Student: The target is a cysteine desulfurase associated protein from Ligilactobacillus saerimneri: MAYTTEAQIKGDSQVYGLSPQIKRYSLLDVGFLELKNGKFQLERPLNPDAGKAAFYLKMTVNKDLKKFKLMTTTASGLQQVDIFKRNDPAMLEQLQYILAELLDRDILIKK

The starting design is a 92-residue minibinder: NRLLRRLRKLVRKLRKLRRNPRVRRRFKRQLQQVREKLEQISVIREEIANLRNRRRRRRERRAGYQRMGELIRQIERIYRQIRRGMRRLRRQ

Backbone model:
């Protein structure tokens, strides 16, 4: 998946963009890790109590904070998964909670 | 396997850091990130183990090991951040 200015999680109708107010300190505060190449990466488990085949929200922001990737993936991060088809309310609740924090902290905006 | 030896060394270093209550309090967020990444590695290891029973999945196994390597490097970066932060605390 390439860096974009707009992204949509597989199975979700909501399109997201990066907030024009995005700040490095906000990314670090919510748990992004600044990588060696200057990118910022967040990976959060969506069902940490399951113990197996965990799914993750993965978000990567490029170093100039202009483009990003946003997806739900397997633990390896190599396959996107449609968590909406899984009929797991706890997993969806966790996803919505993380997205709400990203919106509240002016990292994402709804398009 | 080199990745597993590297991981074991890293876990030992992290265990030593966590003995200090001040480190546990001051670096709570970083240590939580490490716990989540270690859990992620554990899940990937189970996925790889399941792929051994399906010999035709060589590319998926290789990708899993590459991803484990990335996560180990991320944990190492967090470890270094904690070490630098510890040095600053000693100067106060």
């Amino acid at each position: 998946m390439a860096y974009t200015t707009e992204a949509q999680i597989k199975g979700d109708s909501q399109v997201y963009g990066l907030s024009p107010q995005i700040k490095r300190y906000s990314l670090l505060d919510v748990g992004f890790l600044e990588l060696k190449n200057g990118k910022f990466q967040l990976e959060r488990p969506l069902n940490p109590d399951a113990g197996k085949a965990a799914f993750y929200l993965k978000m990567t922001v490029n170093k100039d904070l202009k483009k990003f990737k946003l997806m739900t993936t397997t633990a390896s991060g190599l396959q996107q998964v449609d968590i909406f088809k899984r009929n797991d309310p706890a997993m969806l609740e966790q996803l919505q909670y993380i997205l709400a924090e990203l919106l509240d902290r002016d990292i994402l905006i709804k398009k | 396997n080199r990745l597993l030896r590297r991981l074991r060394k890293l876990v030992r270093k992290l265990r030593k850091l966590r003995r200090n209550p001040r480190v546990r309090r001051r670096f709570k967020r970083q240590l939580q990130q490490v716990r989540e990444k270690l859990e992620q590695i554990s899940v990937i290891r189970e996925e790889i183990a399941n792929l051994r029973n399906r010999r035709r999945r060589r590319r998926e196994r290789r990708a899993g090991y590459q991803r484990m390597g990335e996560l180990i490097r991320q944990i190492e970066r967090i470890y270094r951040q904690i070490r630098r932060g510890m040095r600053r605390l000693r100067r106060q």

How does it sit?

Tutor: Every structure and binding effect here is computed rather than measured. On binder helix 2, R29 and Q33 hydrogen-bond to the target backbone, and E36 forms a salt bridge with target R44. Binder Q40 hydrogen-bonds to target E43 and the backbone of target A75, while V43, I44 and E46 rest against target loops. On helix 3, R67 pairs with target E43, and binder Q74 and I78 cover target L33. Each trial makes swaps in the parent, the best binder so far.

Student: Up, down or flat: predicted binding after E47V?

Tutor: Down. On helix 2, E47 grazes target A75 and S76, whereas valine makes no lasting contact. Other contacts shift too, including loss of the salt bridge from E36 to target R44, so the cost may be indirect.

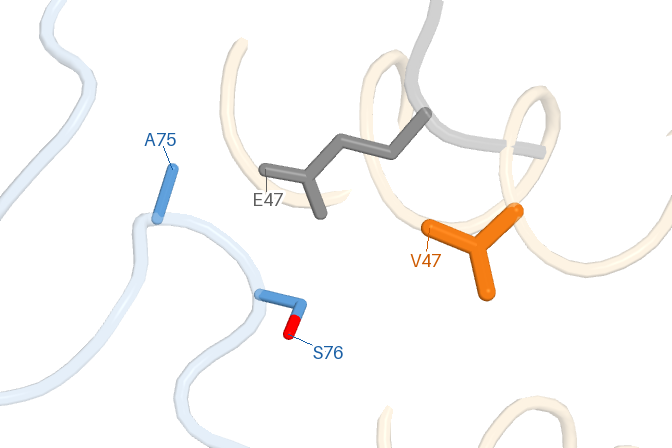
Binder E47V near target A75 and S76, with the old side chain gray, the new one orange and target residues blue. These views use one predicted model apiece and draw its polar contacts as dashes; a bond that most other predictions lack is treated as absent in the text.

Student: Would N53G likely compromise the binder's hold?

Tutor: Unlikely; the hold probably stays about the same. Neither residue at this loop position engages the target steadily, which may explain the tolerance. The parent stays.

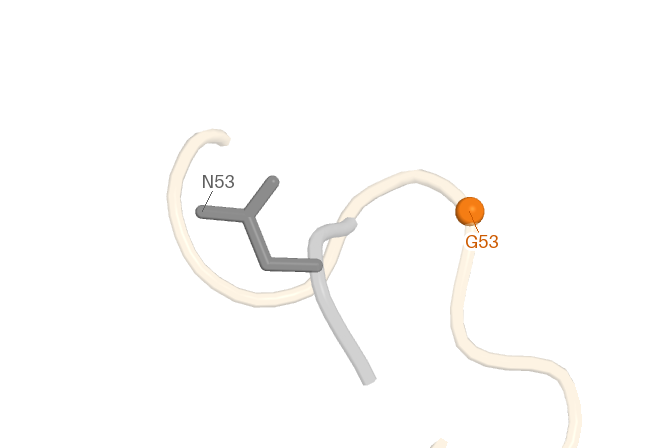
Binder N53G, with the old binder laid onto the new pose and no target residue close enough to draw.

Student: True or false: K37N with A63V changes binding very little.

Tutor: False; predicted binding deteriorates sharply. In the parent, K37 on helix 2 brushes target L33 and E43, and A63 on helix 3 sits against target L78. The variant cannot be placed reliably, and neither swap can be blamed alone.

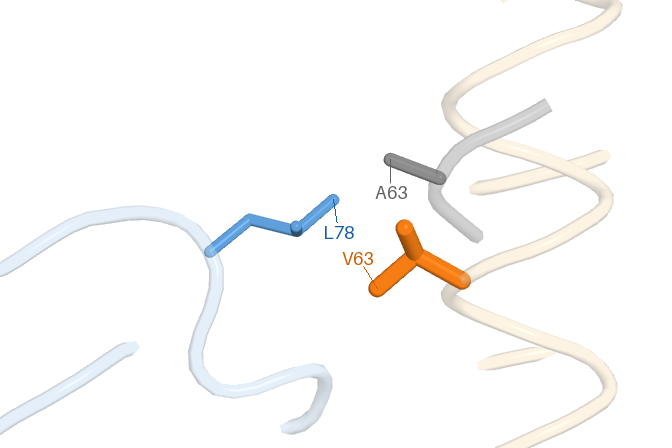
Binder A63V beside target L78.

Student: Does Q40F send binding up, down or nowhere?

Tutor: Far down, in the prediction. Glutamine makes its hydrogen bonds while nestling against target Y56 and A75. Phenylalanine is bulkier and cannot make those bonds, which may be why no dependable binding arrangement emerges.

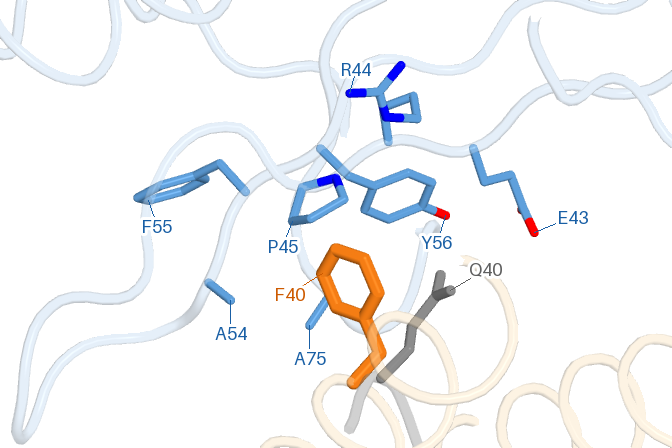
Binder Q40F among target residues including E43, Y56 and A75.

Student: Would R77V likely weaken the hold?

Tutor: Unlikely; it would probably tighten, and this becomes the parent. On helix 3, R77 skims target E34, L35 and K36, while valine skims only target E34. Removing a positive charge near target K36 might help, but these light contacts do not settle the reason.

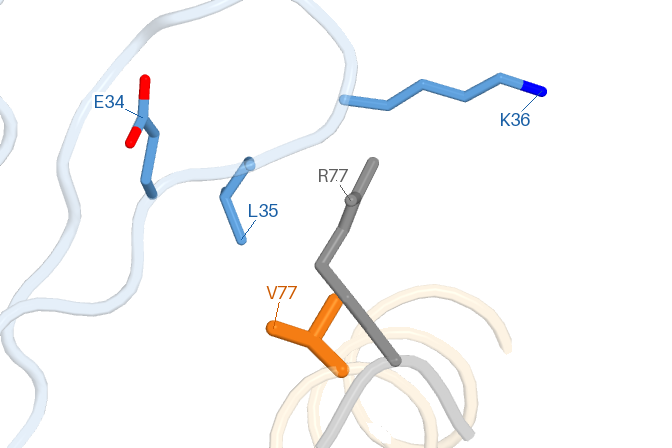
Binder R77V near target E34, L35 and K36.

Student: True or false: compared with this parent, Q40D makes little difference.

Tutor: False; modelled binding deteriorates greatly, and the binder's placement becomes uncertain. Aspartate is shorter than glutamine, lacks its hydrogen-bond donor and would bring negative charge toward target E43, all plausible liabilities.

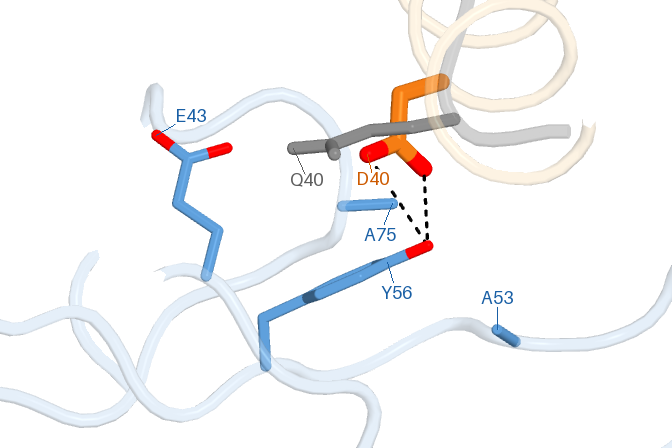
Binder Q40D with target E43, A53, Y56 and A75.

Student: Up, down or flat after Q40G with E47H?

Tutor: Predicted binding is far down, with no trustworthy pose to inspect. Glycine removes the side chain linking target E43 and A75, and histidine replaces a glutamate that grazes target S76. Earlier trials make the loss of Q40 suspect, but this one cannot separate the swaps.

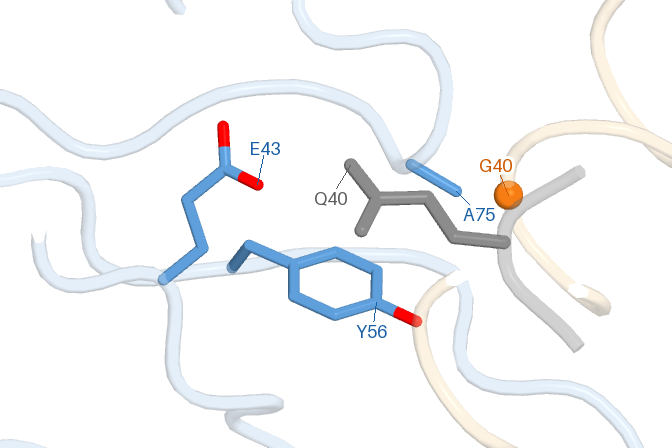
Binder Q40G with target E43, Y56 and A75.

Student: Would I44H likely compromise the hold?

Tutor: Yes, likely by a lot. On helix 2, I44 lies against target A75 and S76. Histidine instead touches target S76 and L78 and adds a hydrogen bond to the backbone of target S76. Meanwhile, binder E36 loses its salt bridge, and Q40 and V43 lose some packing. Accommodating the ring may disturb the helix's fit more than the new bond repays.

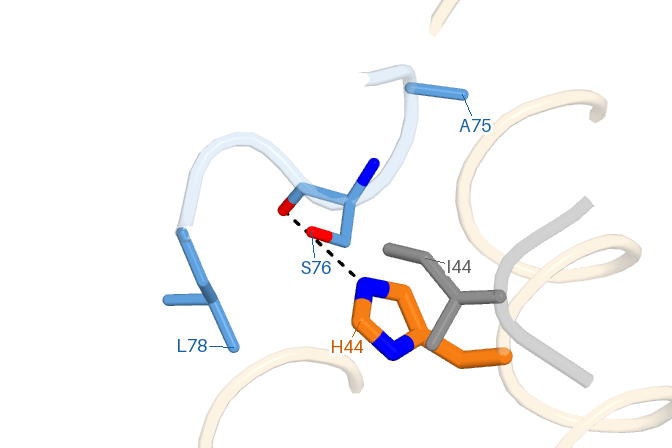
Binder I44H beside target A75, S76 and L78.

Student: True or false: K37M with I78R leaves binding much as it is.

Tutor: False; computed binding falls steeply, and the variant has no reliable placement. In the parent, I78 presses against target L33, which binder K37 only brushes. A charged arginine may suit that hydrophobic patch poorly, though its effect is not isolated.

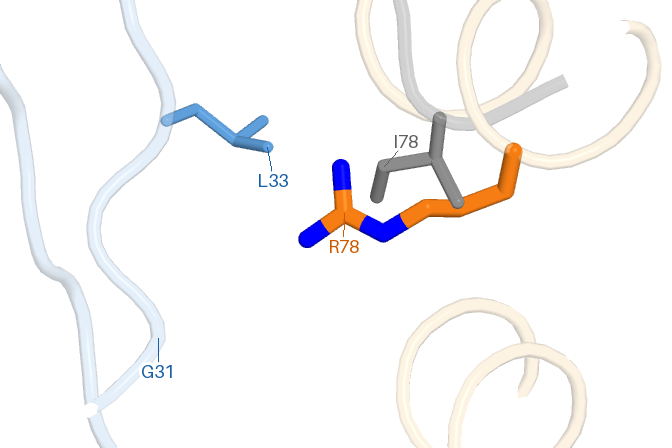
Binder I78R near target G31 and L33.

Student: Up, down or flat with E36W?

Tutor: Up, by prediction, and the swap is carried forward. Glutamate on helix 2 pairs with target R44 and touches target P45. Tryptophan gives up the salt bridge and lies against both. Its broad ring probably suits the surface offered by proline and the long arginine side chain.

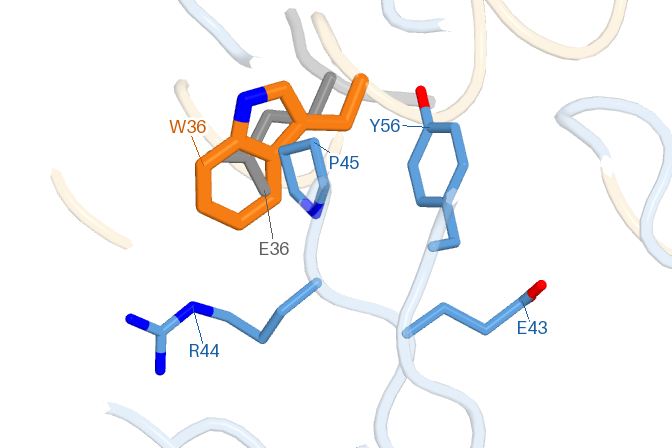
Binder E36W with target E43, R44, P45 and Y56.

Student: Is A63L likely to loosen the hold?

Tutor: No; it probably stays about the same. In this parent, alanine only grazes target L78, and leucine does no more, so the added bulk seems to buy nothing. The parent keeps A63.

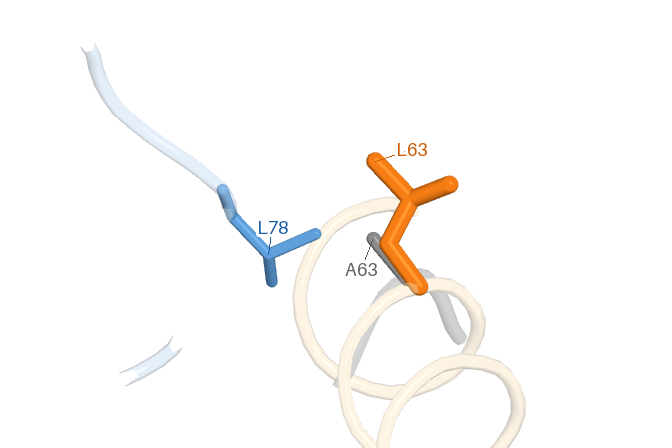
Binder A63L beside target L78.

Student: True or false: Q40L changes binding very little.

Tutor: False; predicted binding deteriorates badly. Leucine fits against target Y56 and A75, but the hydrogen bonds to target E43 and the target backbone disappear. That suggests packing alone cannot replace glutamine's amide.

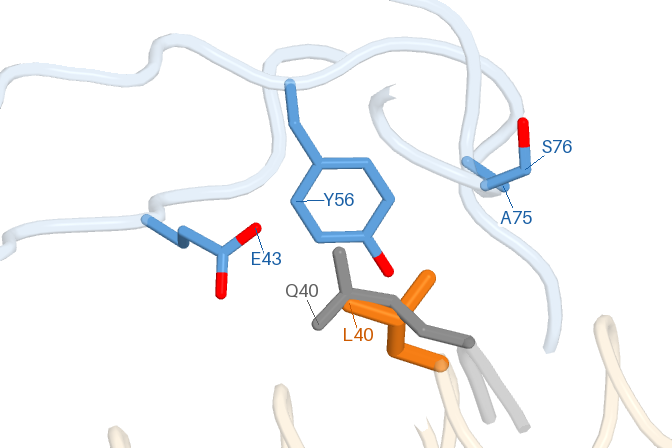
Binder Q40L with target E43, Y56, A75 and S76.

Student: And I44V with R83D: up, down or flat?

Tutor: Up, in the model, and both enter the parent. The smaller V44 keeps isoleucine's contact with target S76, which binder V43 now reaches too, although W36 loses touch with target R44. Position 83 on helix 3 has no stable contact before or after. A better fit at the loop or less positive charge on the binder could contribute; neither swap earns the credit alone.

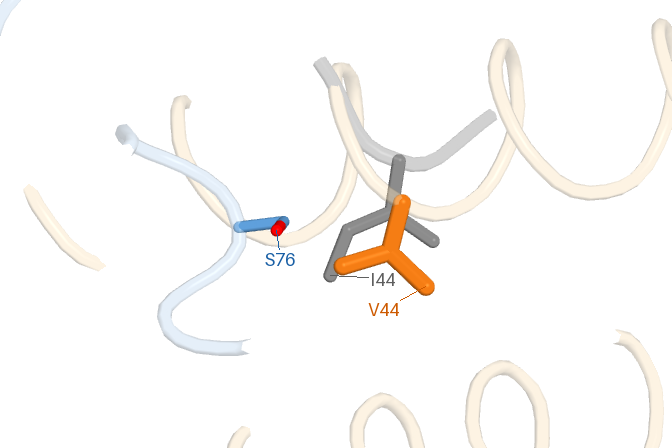
Binder I44V beside target S76.

Student: Would Q40A likely compromise the hold?

Tutor: Yes, it likely would. Alanine only skims target A75 and S76, giving up glutamine's hydrogen bonds and its contact with target Y56. Again, the missing amide is a plausible cause.

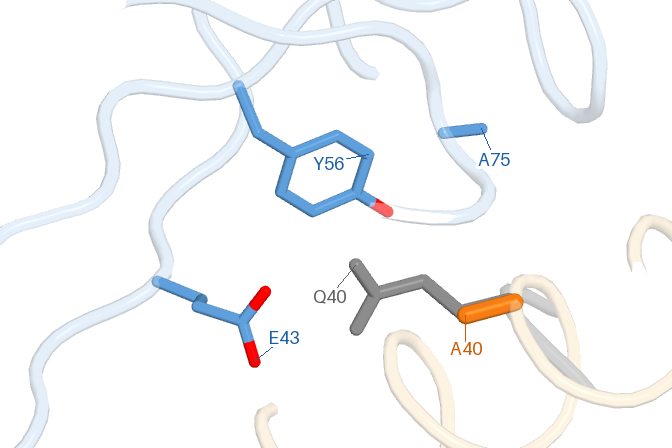
Binder Q40A with target E43, Y56 and A75.

Student: True or false: E39L with R67N hardly affects binding.

Tutor: False; a large loss is predicted, with no convincing pose. In the parent, E39 on helix 2 lies against target G51 and K52 and hydrogen-bonds to the latter's backbone. Binder R67 has its salt bridge to target E43, a hydrogen bond to the backbone of target S76 and contact with target L78. Leucine's side chain cannot hydrogen-bond, and asparagine lacks arginine's reach and charge, so either could hurt.

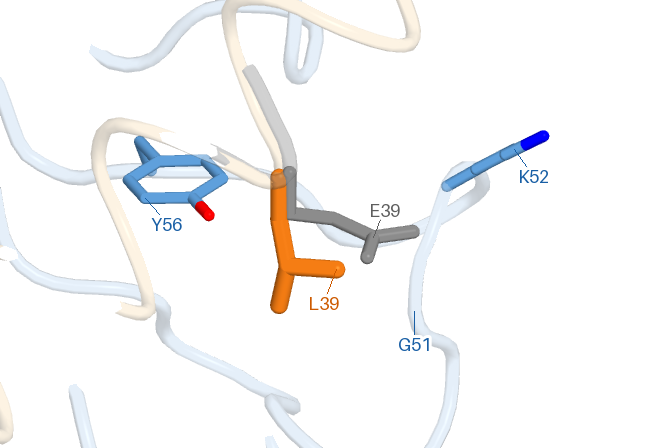
Binder E39L near target G51, K52 and Y56, with the variant laid onto the earlier design's pose.

Student: Up, down or flat: binding after K37A?

Tutor: Flat, as computed, so the parent stays. Lysine's glancing contacts with target L33 and E43 vanish, suggesting they matter little. Elsewhere, binder W36 regains target R44, and binder E70 gains a salt bridge with target K39 but approaches the like-charged target E43.

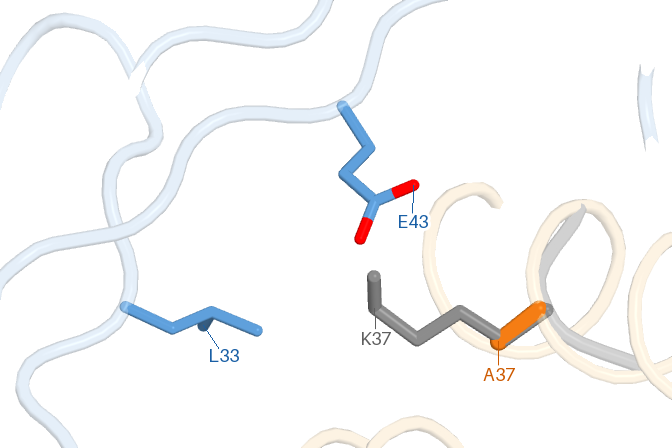
Binder K37A near target L33 and E43.

Student: Would A63S with R67L likely weaken the hold?

Tutor: Yes, probably severely. Serine grazes target L78 just as alanine does. Leucine at 67 rests on target S76 but loses arginine's salt bridge, backbone hydrogen bond and contact with target L78. Those losses seem the likelier cause, despite relief from the like charge of target K58, though the swaps are not tested separately.

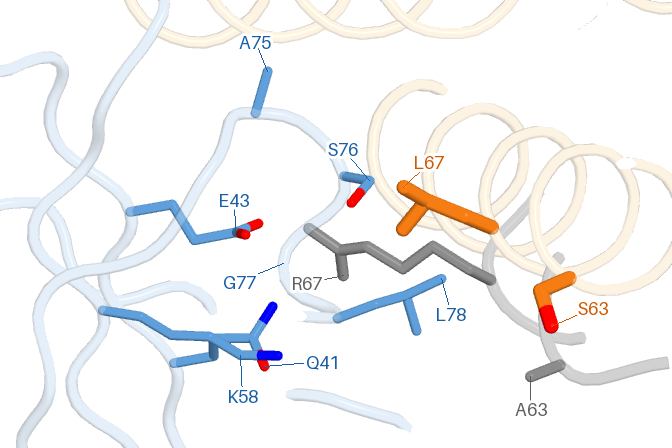
Binder R67L and A63S with target residues including E43, K58, S76 and L78.

Student: Which design comes out best overall?

Tutor: The one carrying E36W, I44V, R77V and R83D, which is predicted to bind far better than the start, with a confidently modelled interface: NRLLRRLRKLVRKLRKLRRNPRVRRRFKRQLQQVRWKLEQISVVREEIANLRNRRRRRRERRAGYQRMGELIRQIEVIYRQIDRGMRRLRRQ

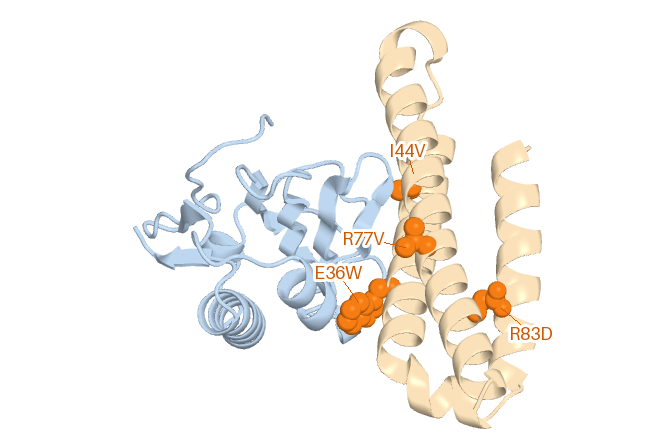
The whole final complex, target pale blue and binder pale orange, with side chains that differ from the start as orange spheres.

Student: So what does this target want from a binder?

Tutor: The predictions favor a polar center with packing around it. Binder Q40 has the strongest support: its amide links target E43 to the backbone of target A75, and every replacement tried fares worse. They also appear to favor a long, positive R67 reaching target E43 and S76, though that evidence comes from paired swaps.

Around that center, they favor tryptophan at binder position 36 against target P45, a compact, branched hydrophobic residue at 44 against target S76, and valine over arginine at 77. In the final model, binder E39, S42 and E46 engage target K52, binder E47 hydrogen-bonds to target S76, and binder Q74 and I78 cover target L33. Binder R29 and Q33 hold the target backbone, though neither is tested.

The swaps tried singly at binder positions 37, 53 and 63 offer little. The predictions argue against replacing Q40, putting histidine at 44 or valine at 47 and, less certainly, shortening R67 or putting arginine at 78.